Client: Which surface of the target, a YicC/YloC family endoribonuclease from Eubacteriales, does this minibinder cover?
Target sequence: MVRSMTGFGRHEATVDGRDIVVEIKSVNHRYYEFNCRTTRGYNFLEEKLKSYIKEKVSRGKIDVYVSLSQKEDTESIVKINPSLAQGYINALKKLSTDYGVTDDISVSTVAQYNDIFQVHRAPEDEEEVWNAVKEVLDVALDNFIKMSRRREDEG
Starting binder: SSSLDEDRELLEEIIEEDDEEGILDLIDFVESMIKFRELFLEEMLESEDDGYYSKEEIEDLKEYIEDLKEMLEEMREGYEEWKEEQAQ

Predicted complex (target, then binder):
């Protein structure tokens, strides 16, 4: 007879300037199944989560949700779309040559076209992110085990 | 996958065990799921003009929150029904 683990656990904390939430749920199931979802751009965590959680919870259908923010002081990288910026510059020059408007093109003139700017996240160290997530995950796992009514069973 | 069907299945298992503390803990868990996702939705909406989150991502989260709220109501009703059965 196969016993399953039924339970859930959650923990939320700020680690290294990131707000991290981990939610773990498990239902009665004959076979081990692992599903996880992570915040957009953090899919690299999924195999780490699977391996780490398997060491502590080896039975049931396990669903894990991990959400994390950027670091509090994380900088956005602002890049210029070079094709679009050049397109605007060329159009502005054409106004001067073709329509007799005075050419006063400057950084301030071009910067008014906000769509030339592309905002990206700064690159992140995957191992640093994993270590931060693991800190929160350990507490969520402890809460999951405490909630779970099932003990590991030899039979 | 439909994780909400699994949450409902989890509630049914806890109810079958007559585990009142487990029922209340699950309700609290879902309440926290809603609270956190509502806070995240506020962040997404504040950033909407920047285009970082697509309109589809925002609408998907709104829909998921509504699904969670419906499930929470079902769980609260299941708890009240369980309480009535225990009082007999």
């Amino acid at each position: 007879m196969v016993r399953s683990m039924t339970g859930f656990g959650r923990h939320e904390a700020t680690v290294d300037g990131r707000d991290i939430v981990v939610e773990i749920k498990s239902v009665n199931h004959r076979y081990y199944e692992f599903n996880c979802r992570t915040t957009r751009g953090y899919n690299f965590l999924e195999e780490k989560l699977k391996s780490y959680i398997k060491e502590k919870v080896s039975r049931g259908k396990i669903d894990v949700y991990v959400s994390l923010s950027q670091k509090e002081d994380t900088e956005s990288i602002v890049k210029i779309n070079p094709s679009l910026a050049q397109g605007y510059i060329n159009a502005l020059k054409k106004l001067s040559t073709d329509y007799g408007v005075t050419d006063d093109i400057s950084v301030s003139t071009v910067a008014q076209y906000n769509d030339i700017f592309q905002v990206h996240r700064a690159p992140e160290d995957e191992e640093e992110v994993w270590n931060a997530v693991k800190e929160v995950l350990d507490v969520a796992l402890d809460n999951f085990i405490k909630m779970s009514r099932r003990r590991e069973d030899e039979g | 996958s439909s994780s909400l069907d699994e949450d409902r299945e989890l509630l049914e298992e806890i109810i079958e065990e007559d585990d009142e503390e487990g029922i209340l803990d699950l309700i609290d868990f879902v309440e926290s799921m809603i609270k956190f996702r509502e806070l995240f939705l506020e962040e997404m909406l504040e950033s909407e003009d920047d285009g970082y989150y697509s309109k589809e991502e925002i609408e998907d989260l709104k829909e998921y929150i509504e699904d969670l709220k419906e499930m929470l109501e079902e769980m609260r009703e299941g708890y009240e029904e369980w309480k009535e059965e225990q009082a007999q």

Consultant: Mainly a face of beta strands with mixed charged and nonpolar side chains, plus a nearby loop. The structures and binding effects we discuss are a model's estimates, presumably sensible but never measured.

Client: What does the binder mutation D7->E do?

Consultant: Predicted affinity is about the same, so the starting design remains the current lead. D7, in the first helix, forms a salt bridge with the target's K25. The longer glutamate keeps it and reaches the target's F8, but the binder shifts and its D25 loses contact with that ring.

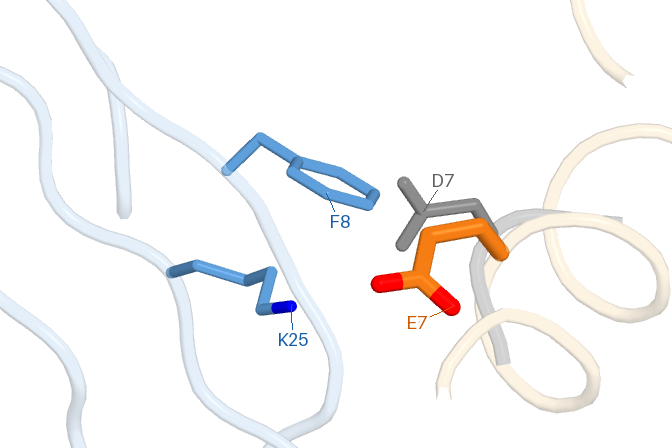
D7->E near the target's F8 and K25, with the old binder overlaid on the new pose, the old side chain gray, the new one orange and target residues blue. Each close-up shows one of several predicted models, with close polar atoms joined by dashes; the discussion ignores those that don't recur across predictions.

Client: And D7->F?

Consultant: That is a predicted gain, and it becomes the current lead. F7 gives up the salt bridge but still lies against the target's K25, whose long hydrocarbon stem can suit a ring. The binder's E6 takes over the charge pairing, so the lysine may now have both kinds of partner.

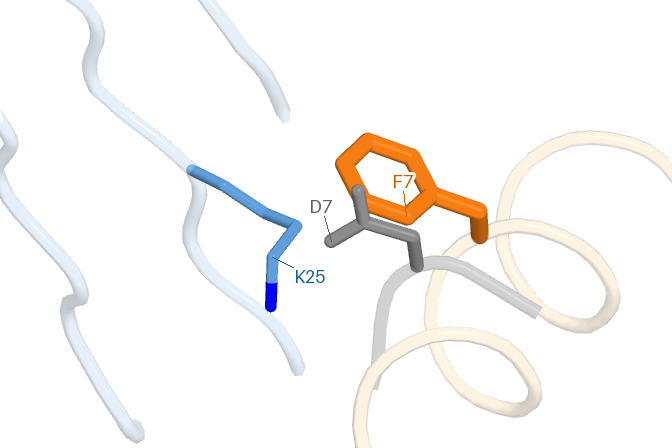
D7->F beside the target's K25.

Client: What about S3->D, earlier in that helix?

Consultant: No real change is expected, and the current lead stays. Serine only grazes the target's K25, while aspartate meets its V27 and pairs with its K61, though close to its acidic D63. The binder shifts and its E6 loses its salt bridges, which may cancel the benefit.

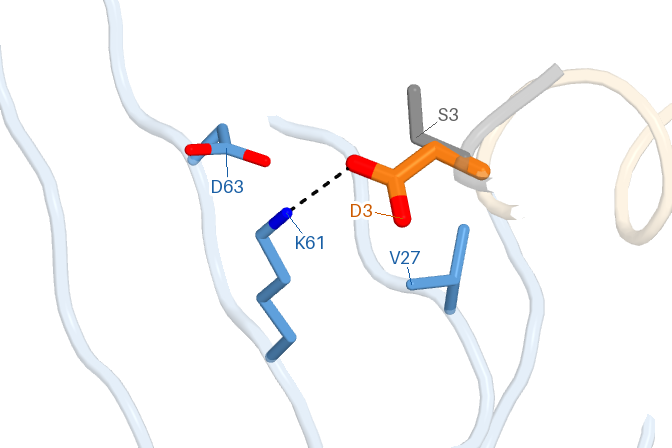
S3->D with the target's V27, K61 and D63, the old binder overlaid on the new pose.

Client: How does F29->Y fare in the second helix?

Consultant: It brings a large predicted loss and is dropped. F29 lies across the target's F8, G9, R10 and E23. With tyrosine there is no reliable placement of the binder; perhaps the added hydroxyl finds neither room nor a partner.

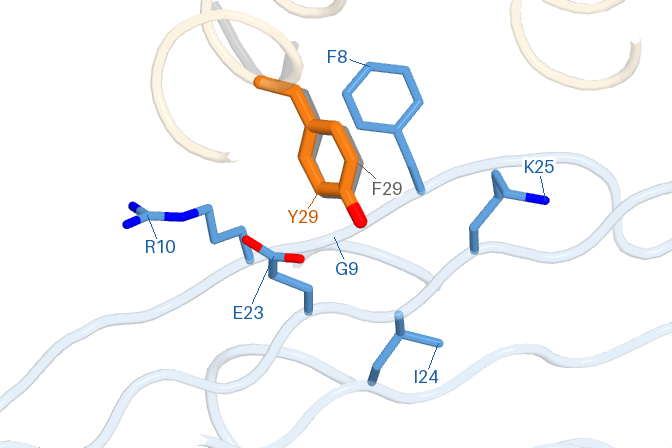
F29->Y among the target's F8, G9, R10, E23, I24 and K25.

Client: And nearby L26->R?

Consultant: This is expected to reduce affinity sharply, so leucine stays. L26 rests against the target's F8, and the arginine design has no trustworthy pose. A charged group probably suits this greasy contact poorly.

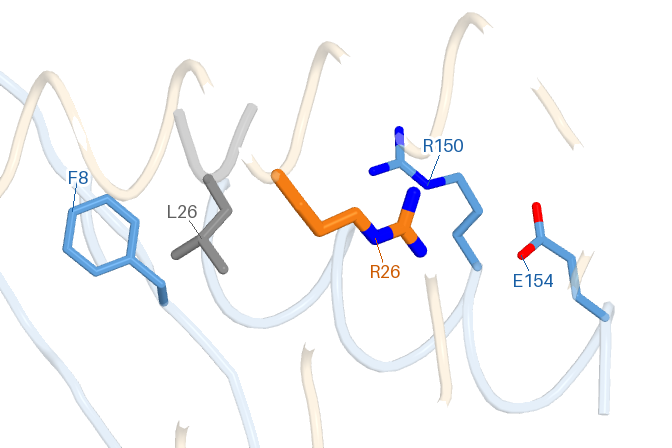
L26->R near the target's F8, R150 and E154.

Client: What happens with R37->V, further along the helix?

Consultant: The predicted loss is large, and arginine is retained. The binder's R37 pairs with the target's E23 and leans on its Y65. Valine lacks both the charge and the reach, which may explain why its complex is so uncertain.

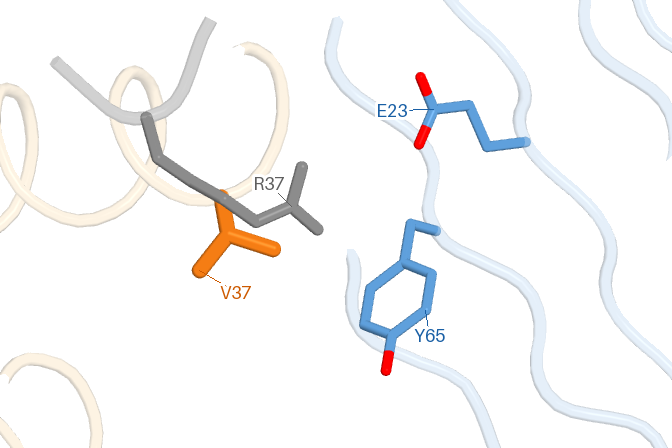
R37->V with the target's E23 and Y65.

Client: What about F29->R?

Consultant: Affinity is expected to fall steeply, so F29 stays. Arginine could in principle pair with the target's E23, yet no convincing arrangement emerges. Taken with tyrosine, this suggests that the patch over the target's G9, which has no side chain, prefers a flat, wholly nonpolar ring.

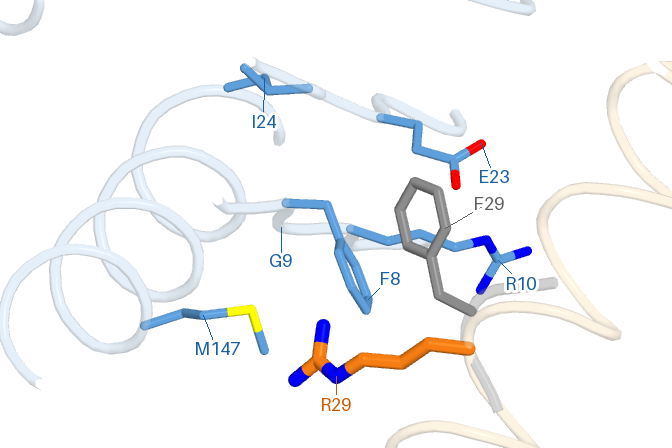
F29->R among the target's F8, G9, R10, E23, I24 and M147.

Client: And D25->V in the same helix?

Consultant: It is a predicted loss and is set aside. D25 touches the target's F8, whereas the valine design cannot be placed with confidence. Valine branches close to the backbone and tends to suit helices poorly, which might contribute.

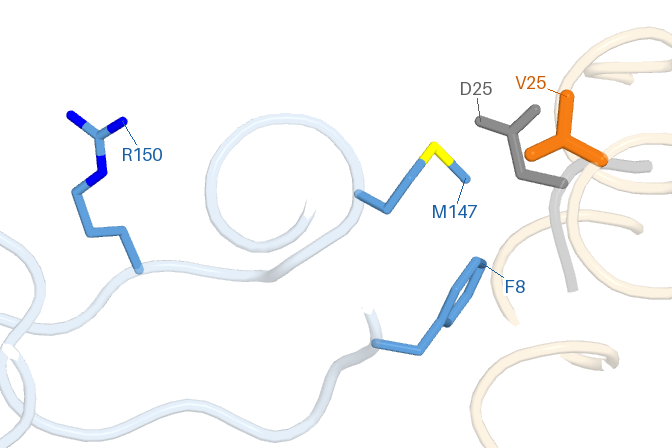
D25->V near the target's F8, M147 and R150.

Client: What does F36->D do?

Consultant: It is expected to enhance affinity and joins F7 in the current lead. The ring, on the second helix, lies against the target's V21, Y65 and S67. Aspartate keeps the V21 contact and forms a salt bridge with the target's R10. That pairing may outweigh the lost packing and the nearness of the target's acidic E12 and E23.

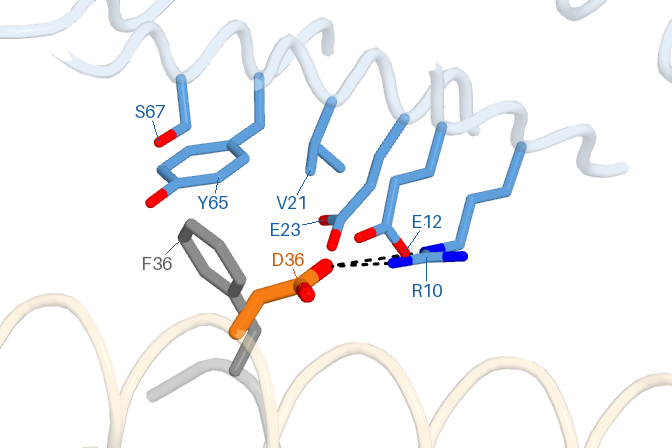
F36->D with the target's R10, E12, V21, E23, Y65 and S67.

Client: How about D25->M?

Consultant: A large predicted gain makes this the current lead. Methionine keeps aspartate's contact with the target's F8 and extends to its M147, while the binder's D19 picks up a salt bridge with the target's R149. Since valine is unfavorable here, length and flexibility probably matter as well as nonpolar character.

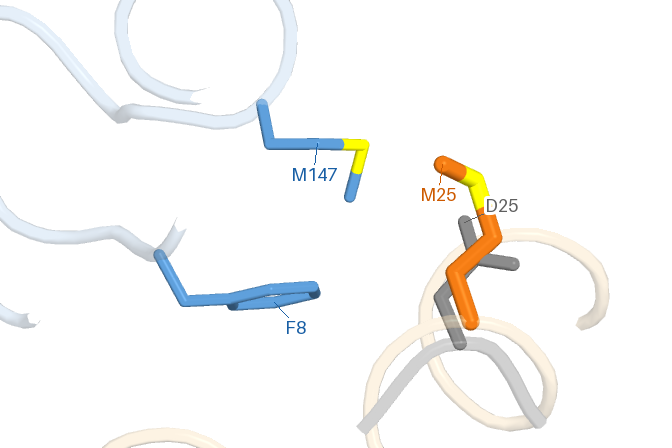
D25->M beside the target's F8 and M147.

Client: And R37->Q?

Consultant: That is expected to reduce affinity greatly and is not kept. The contacts with the target's E23 and Y65 give way to a hydrogen bond with the target's own R37. The binder shifts and its E6 loses its salt bridges, suggesting that the arginine helps position the whole interface.

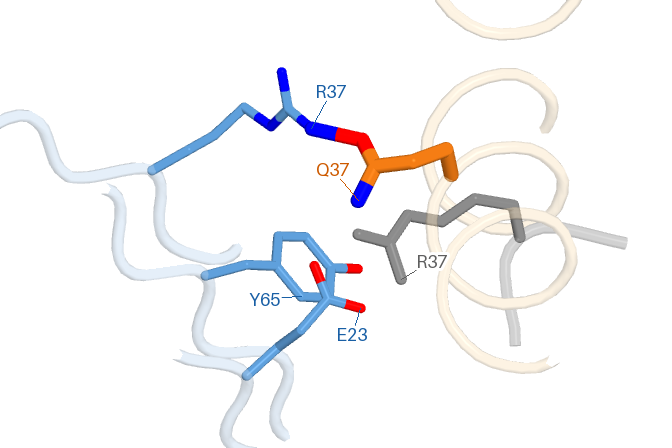
R37->Q with the target's E23, R37 and Y65.

Client: What about I14->E in the first helix?

Consultant: The result is a predicted loss, so isoleucine stays. It only brushes the target's F8 and R149, and glutamate is similarly distant from F8 and M147. These faint contacts explain little, though the binder's L10 and E13 both lose touch with the target's T6.

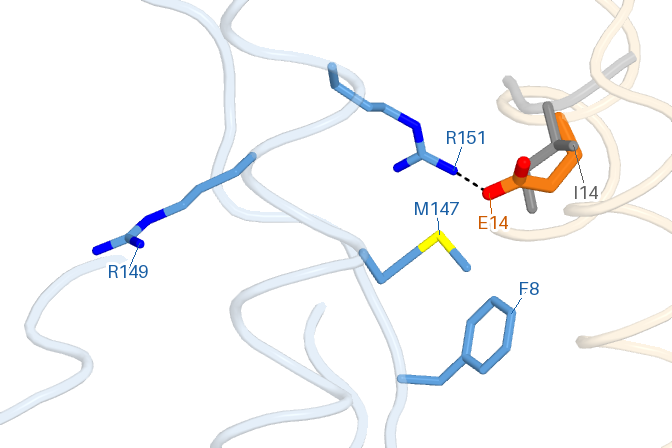
I14->E near the target's F8, M147, R149 and R151.

Client: How does E6->A fare?

Consultant: It is expected to reduce affinity, and the current lead stands. E6 pairs with the target's K25 and K61 and touches its V27. Alanine merely contacts K25. The salt bridges seem worth having, even with the target's like-charged D63 nearby.

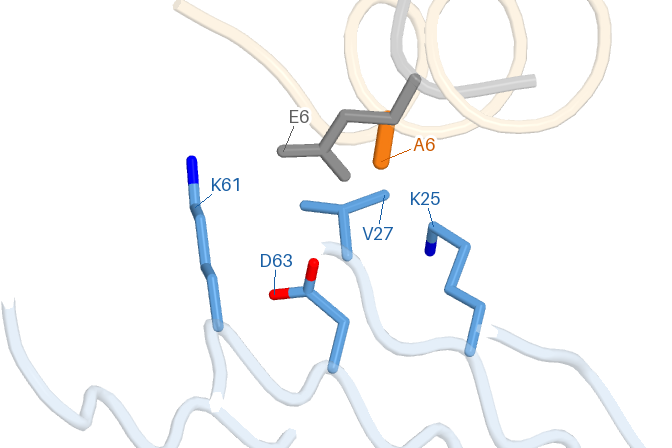
E6->A with the target's K25, V27, K61 and D63.

Client: And I14->L?

Consultant: Predicted affinity hardly moves, so the mutation is not adopted. Leucine makes firmer contact than isoleucine, reaching the target's M147. Meanwhile the binder's E17 and D19 exchange the target's R149 for its R151 and R150, respectively, apparently an even trade.

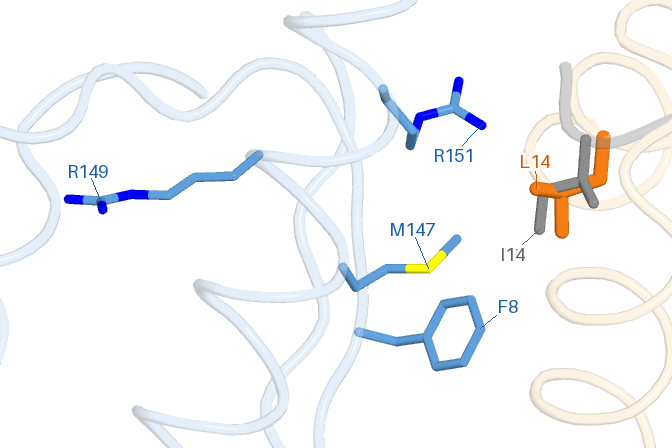
I14->L near the target's F8, M147, R149 and R151.

Client: What does R37->Y do?

Consultant: It gives a predicted loss, milder than with valine or glutamine, and arginine stays. Tyrosine preserves the packing against the target's Y65 but not the salt bridge to its E23. The binder shifts and again loses its E6 salt bridges. Packing alone seems to replace only part of arginine's role.

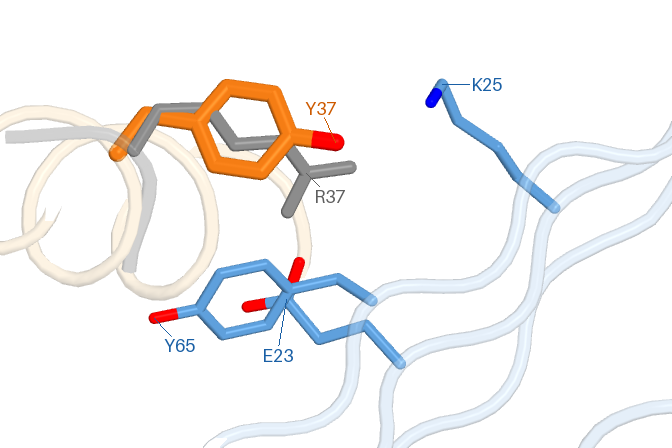
R37->Y with the target's E23, K25 and Y65, the old binder overlaid on the new pose.

Client: Which design is best overall?

Consultant: The one combining D7->F, F36->D and D25->M, with a confidently modelled interface and a large predicted gain over the start.
Final binder: SSSLDEFRELLEEIIEEDDEEGILMLIDFVESMIKDRELFLEEMLESEDDGYYSKEEIEDLKEYIEDLKEMLEEMREGYEEWKEEQAQ

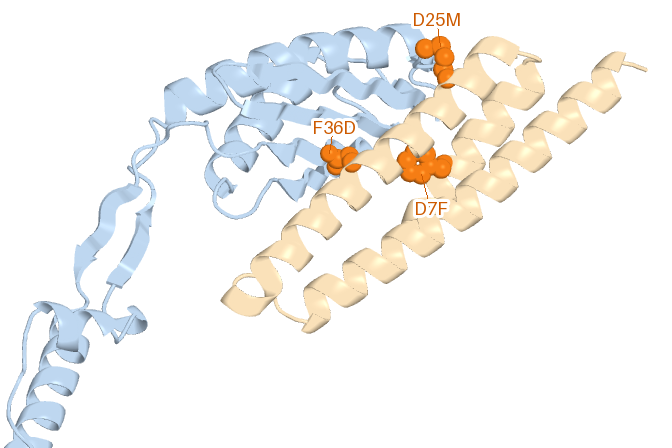
The final complex, with the target pale blue, the binder pale orange and side chains that differ from the start as orange spheres.

Client: So what does this target want from a binder?

Consultant: The predictions favor a nonpolar center flanked by matched charges. In the center, the binder's long, flexible M25, its L26 and its F29 cover the target's F8 and neighboring residues, while its F7 lies along the target's K25.

Around them, the favored binder has an acidic E6 for the target's K25 and K61, and R37 for the target's E23 and Y65. Aspartate is preferred to phenylalanine at 36, although in the final model it hydrogen-bonds to the target's Y65 instead of pairing with R10, so the reason is uncertain. The binder's E17 and D19 pair with the target's R149, and its E57 with the target's R40, but no mutation tests these directly.

The predictions advise against polar or charged groups at binder position 29, arginine at 26, valine at 25, glutamate at 14, and removing the charge at 6 or 37.